# Edits to a minibinder against a cyanobacterial anti-sigma factor antagonist

The target is an anti-sigma factor antagonist from Cyanophyceae, possibly one domain of the full protein. Its site is a largely helical surface with a hydrophobic center and a polar rim.

Target sequence: MITYRKGNSVLIQPKGHLDLEGGMTLKHKLTEVICDRHDLCIVDLTEVEFIDSAGLTALIYGLNLALENGCRLTLHNPHPSVKLVFEITQLDQVFEIVESTQLEQDFSAMPELIFTAVPLVSAA

Starting minibinder, 84 residues: QRRARRVYILYMEYKDREYEIFAWTRRDDGIPQLNLVLFANDDDDGGGYFRRIARLPARGGSFSSDDELAAAARAAAREFLEQQ

Folding the sequences together gives this model.
Amino acid sequence: MITYRKGNSVLIQPKGHLDLEGGMTLKHKLTEVICDRHDLCIVDLTEVEFIDSAGLTALIYGLNLALENGCRLTLHNPHPSVKLVFEITQLDQVFEIVESTQLEQDFSAMPELIFTAVPLVSAA
Amino acid sequence: QRRARRVYILYMEYKDREYEIFAWTRRDDGIPQLNLVLFANDDDDGGGYFRRIARLPARGGSFSSDDELAAAARAAAREFLEQQ
């Protein structure tokens, strides 16, 4: 599982099966990053081949925790088989599911903003 | 922003089998509804998981506490299972 951090945002890339073991691993990572007060947590499902109720439970736990901590949780790029699970359960009405083609590149290119920063150049 | 929605994870036992219930509320045409998804965890496929997913009929109503929601969810799941 690969994790990228930039500013107040985190990108998590689980791989393989979100089952009992994979779901537990994802749940622990989501707990870590959401409790560390990030504004945005992105779960990239591109490399996830399978999800069952244990994987869904891990994601629901993360959703509830994000709600409690003011963190936005988004799920990206589920495979058709995983997307079908969200559709059958209607959890696609609960989770924010996004399709993106250059997620890792776009995340790495995001600027870090300093809200109190003054521009380095001030013409005059 | 869209309001985040809590999803409840509940467990119940019926005829020696454990069931997992995901429950959340939403409004449908202005009517509050309890949405339910029921999973059966079976292990009879040679050591793996066997999953049954059933979406239960939505139940209208408002719930003043998590305990009321949980009781309603378990009651609905029990009624569904008794019809099988």

The binder lays a β-sheet over target Leu56, Ile60, Leu91 and Val94, while a loop near its N-terminus reaches target Asn64, Leu67 and Glu68. Each variant is made from, and compared with, the best design so far, called the reference. All structures and outcomes are computed predictions, and none comes from an assay.

## The Asp52 and Ser53 edge of the site

Y49R is evaluated for its effect on binding, and the prediction is neutral. Binder Tyr49 sits in a loop and only grazes target Leu20 and Asp52, while arginine finds no lasting contact. The ring appears to contribute little in this design, and the reference is unchanged.

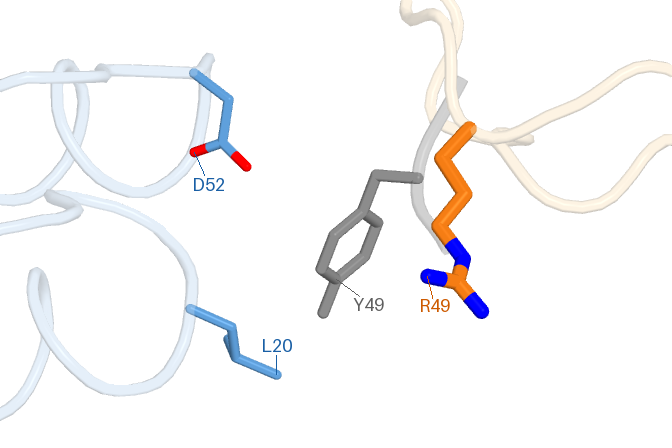
Y49R near target Leu20 and Asp52, with the old side chain in gray, the new one in orange and target residues in blue. The close-ups each come from a single predicted structure, whose polar contacts are dashed; some don't hold up in repeat predictions, and the text doesn't count them.

Swapped into the reference, E20H severely impairs predicted binding. Binder Glu20, on strand 2, hydrogen-bonds to target Ser53 and Thr57, whereas the histidine variant cannot be placed reliably on the target. The rigid imidazole may fit poorly against this helix.

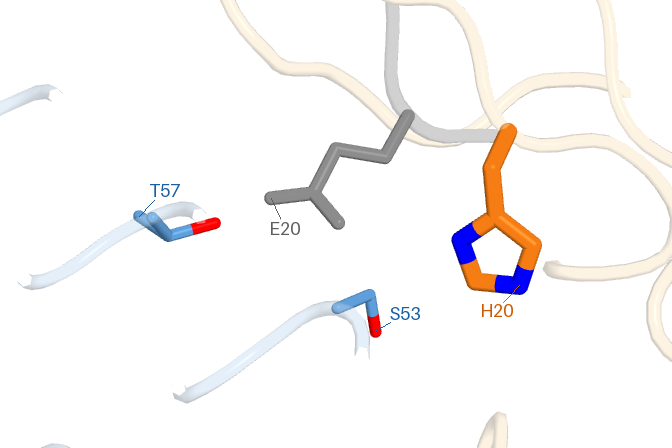
E20H beside target Ser53 and Thr57.

The E20I variant's predicted affinity rises above that of the reference. Isoleucine gives up the glutamate's hydrogen bonds and only brushes target Ser53. Its preference for β-strands, or the removal of a negative charge near target Asp52, may outweigh that loss. E20I is carried forward.

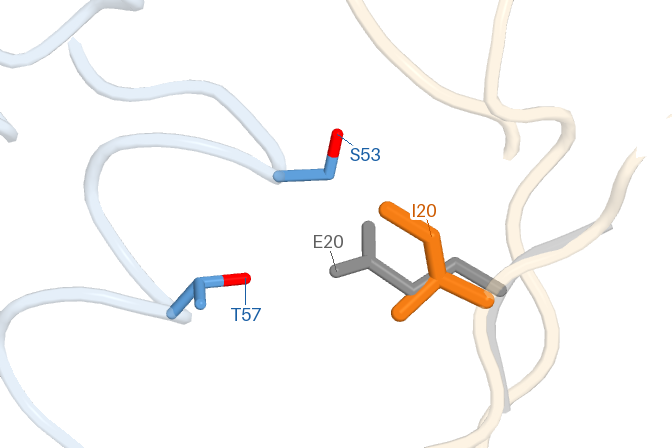
E20I beside target Ser53 and Thr57.

## The hydrophobic center and flanking loops

F22I is predicted to render the binder far less potent. Binder Phe22, on strand 2, rests against target Leu56, Ile60 and Leu91, and with isoleucine no dependable binding mode emerges. The shorter, branched side chain probably cannot fill the space the ring occupies.

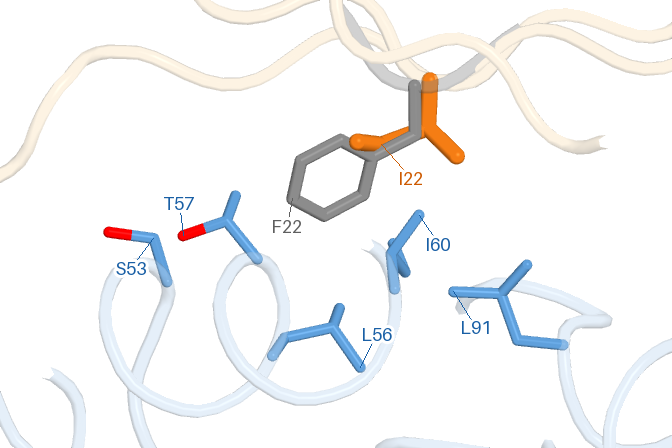
F22I among target Leu56, Ile60 and Leu91.

For G47R, the computed effect on binding is neutral. Binder Gly47 lies in a loop that skims target Phe50, and arginine gains no stable partner there. The position seems peripheral, and the edit is not retained.

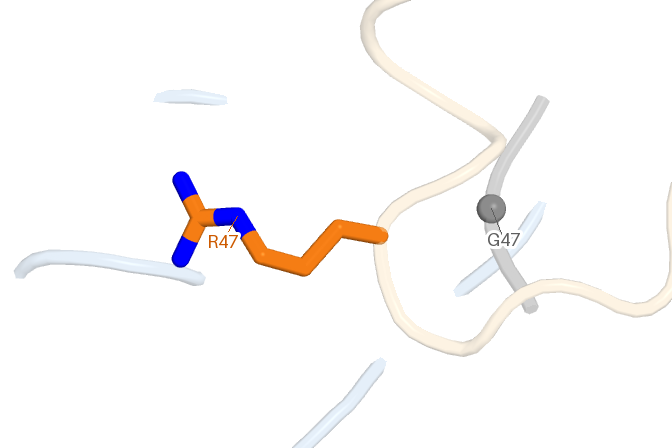
G47R, with the old binder laid onto the new pose and no target residue close enough to draw.

Introduced into the reference, R6E sharply weakens modelled binding. Binder Arg6, in the N-terminal loop, lies against target Asn64 and forms a salt bridge with Glu68. With glutamate, the binder's placement becomes uncertain, plausibly because the reversed charge repels target Glu68.

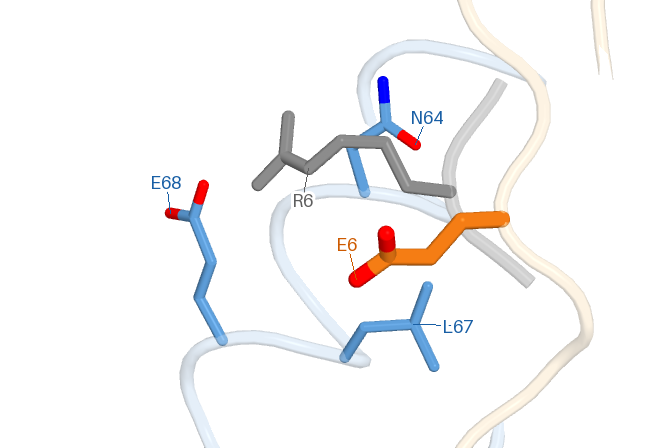
R6E, laid onto the earlier design's pose, near target Asn64, Leu67 and Glu68.

The I9L variant's expected affinity sinks far below that of the reference. Either side chain, projecting from strand 1, contacts target Thr57 and Ile60. Elsewhere, binder Phe39 gains packing against target Thr89 and binder Phe50 against target Asp52, while binder Arg6 loses its packing on target Asn64. These shifts do not readily explain so large a drop, although isoleucine's β-branch may help hold the strand in shape.

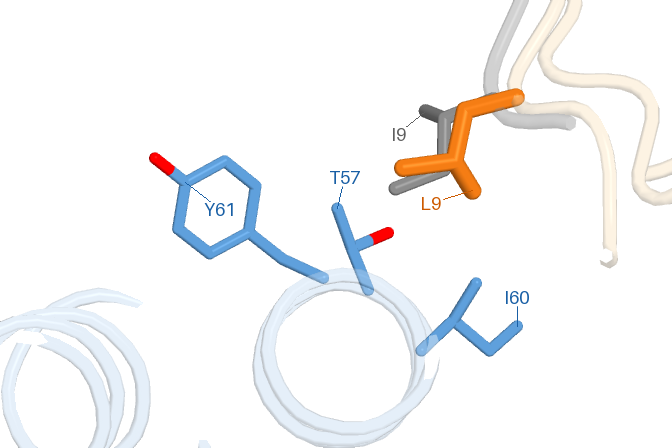
I9L beside target Thr57, Ile60 and Tyr61.

F22Q leaves the binder much less potent in the prediction. The ring's contacts with target Leu56, Ile60 and Leu91 give way to a complex with no well-defined arrangement. A polar amide is a poor partner for these residues, and since isoleucine also fails, the position probably needs size and shape as well as hydrophobicity.

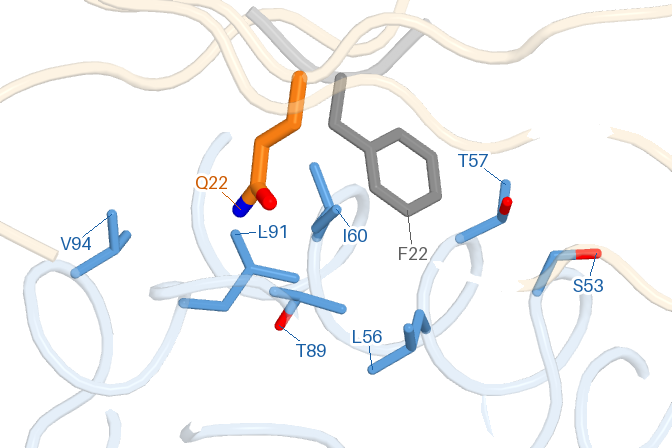
F22Q, laid onto the earlier design's pose, among target Leu56, Ile60, Leu91 and Val94.

## The rim from Ile88 to Gln93

R26M is assessed for its effect on binding, and the computed call is neutral. Binder Arg26, on strand 2, both hydrogen-bonds to target Gln93 and leans against it. Methionine preserves only the packing, which suggests that the hydrogen bond is dispensable. The reference keeps Arg26.

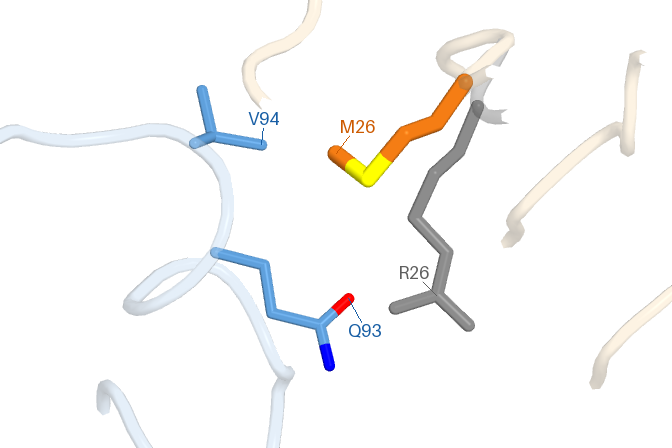
R26M near target Gln93 and Val94.

Swapped into the reference, R52F boosts predicted binding. Binder Arg52, on strand 4, has no persistent contact with the target, whereas phenylalanine settles against target Ile88 and Thr89. The ring likely extends the buried nonpolar surface onto this rim. R52F joins E20I in the reference.

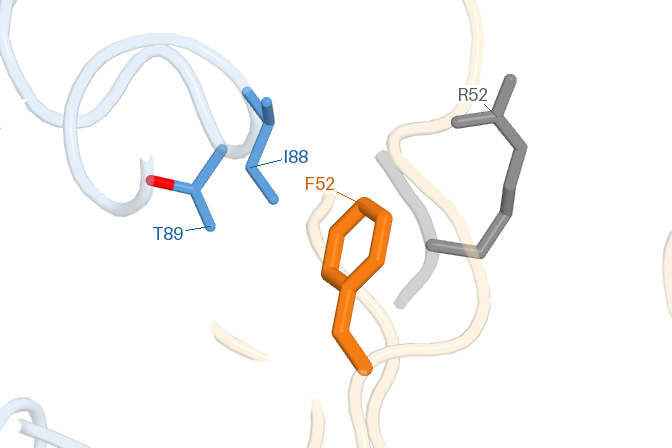
R52F beside target Ile88 and Thr89, with the old binder laid onto the new pose.

The F39N/R55Y variant's modelled affinity falls far below that of the reference. On strand 3, binder Phe39 contacts target Ser53 and Leu56, and asparagine maintains neither contact. On strand 4, tyrosine still meets target Gln90 but lacks Arg55's hydrogen bond to it and its packing on Thr89. Binder Phe50 also gains contact with target Ser53, and binder Arg26 stops packing against target Gln93. Lost hydrophobic cover and lost hydrogen bonding are both plausible causes, and this variant cannot separate them.

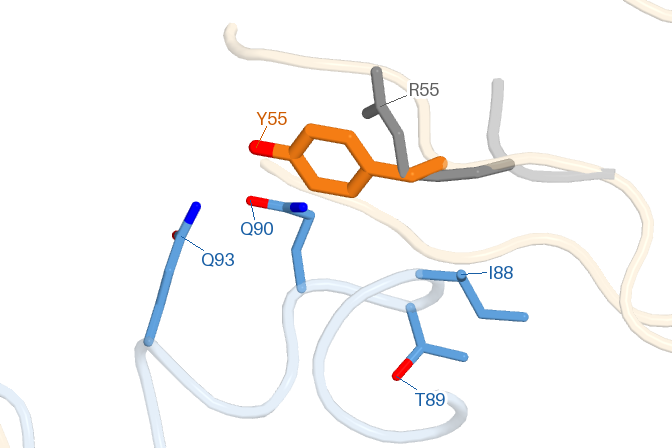
The R55Y edit near target Ile88, Thr89, Gln90 and Gln93.

N35K is predicted to make the binder neither more nor less potent. Binder Asn35, on strand 3, has only a glancing contact with target Gln93, and lysine reaches Gln90 and Gln93 just as lightly. Binder Arg6 loses its packing on target Asn64 without evident cost. The reference stays as it is.

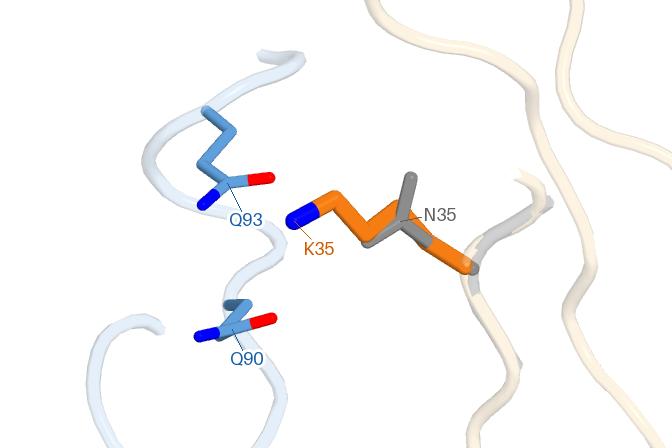
N35K near target Gln90 and Gln93.

## The surface around Ser53 and Thr89

I20Q/V37A is evaluated against the reference, and the predicted effect on binding is favorable. Where binder Ile20 only brushes target Ser53, glutamine hydrogen-bonds to Ser53 and Thr57, as the original glutamate does but without its charge. On strand 3, alanine keeps valine's contact with target Thr89 using less bulk. Uncharged hydrogen bonding is a reasonable explanation, but neither edit is tested alone. Both are carried forward alongside R52F.

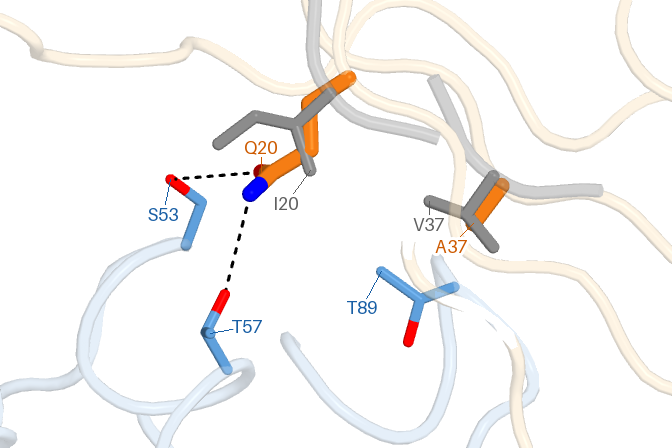
I20Q/V37A with target Ser53, Thr57 and Thr89.

Placed in this updated reference, Y49R severely impairs modelled binding. Binder Tyr49 now rests against target Asp52, and the arginine variant has no reliable position on the target. The same edit is neutral in the starting design, so the intervening edits may have drawn this loop into the interface and made its ring important.

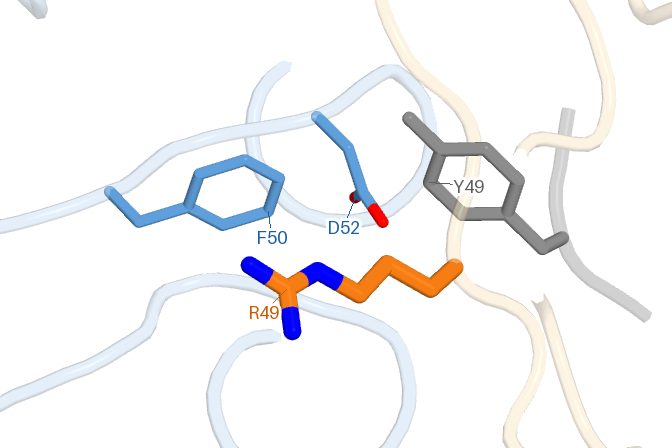
Y49R near target Phe50 and Asp52.

The F39I variant's computed affinity drops far below that of the reference. Binder Phe39 covers target Ser53 and Leu56, whereas isoleucine scarcely reaches Ser53, and binder Gln20 loses its hydrogen bond to that serine. The ring probably both fills space and supports the neighboring polar contact.

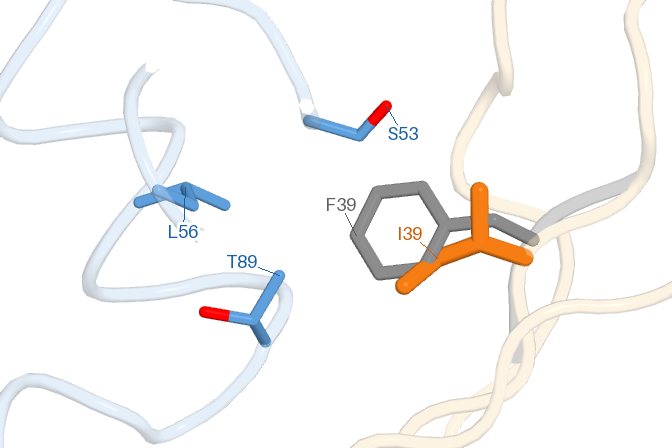
F39I beside target Ser53, Leu56 and Thr89.

## The loop facing Asn64 and Glu68

R5V/R6K leaves the binder's predicted potency about the same. Binder Arg5 grazes target Leu63, Leu67 and Val94, and valine does likewise while also brushing Asn64. Lysine gives up Arg6's salt bridge with target Glu68 and touches Asn64 and Leu67 only lightly. Unless valine compensates, the salt bridge appears dispensable, which points to repulsion as the problem with R6E. Neither edit is retained.

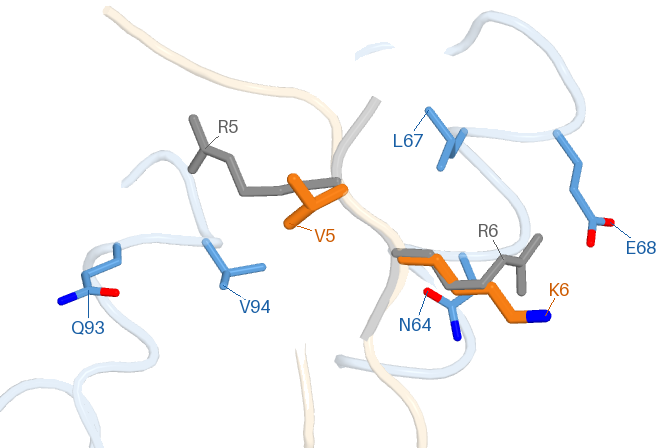
R5V/R6K near target Asn64, Leu67, Glu68 and Val94.

## The whole interface

The best design carries E20Q/V37A/R52F relative to the start. Its predicted binding is far better than that of the starting design, and its interface is modelled with confidence.

Final sequence: QRRARRVYILYMEYKDREYQIFAWTRRDDGIPQLNLALFANDDDDGGGYFRFIARLPARGGSFSSDDELAAAARAAAREFLEQQ

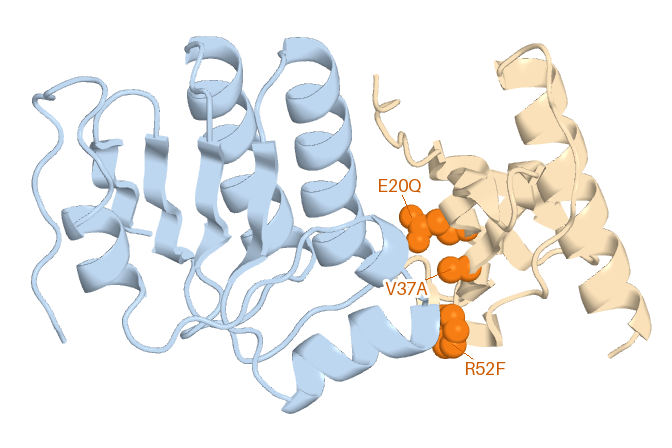
The final complex, with the target in pale blue, the binder in pale orange and side chains that differ from the start as orange spheres.

The predictions favor a sheet that covers the target's hydrophobic center with large, well-fitted side chains. Binder positions 22 and 39 prefer phenylalanine, facing target Leu56 and its neighbors, and position 9 prefers isoleucine against target Thr57 and Ile60. Binder Val7 and Trp24 also contact this center, though neither is varied. Aromatic rings are favored at the margins too: binder Phe52 on target Ile88 and Thr89, and binder Tyr49 once it engages target Asp52.

On the polar rim, the best design pairs an uncharged glutamine at binder position 20, facing target Ser53 and Thr57, with a small alanine at position 37. It keeps a positive side chain at position 6 near target Glu68, and retains Arg55 against target Gln90, although that arginine's contribution is not isolated. Binder positions 26, 35 and 47 tolerate the edits tried. The predictions disfavor smaller or polar replacements for the central phenylalanines, leucine at position 9, histidine at 20, a negative charge at 6, and arginine in place of an engaged Tyr49.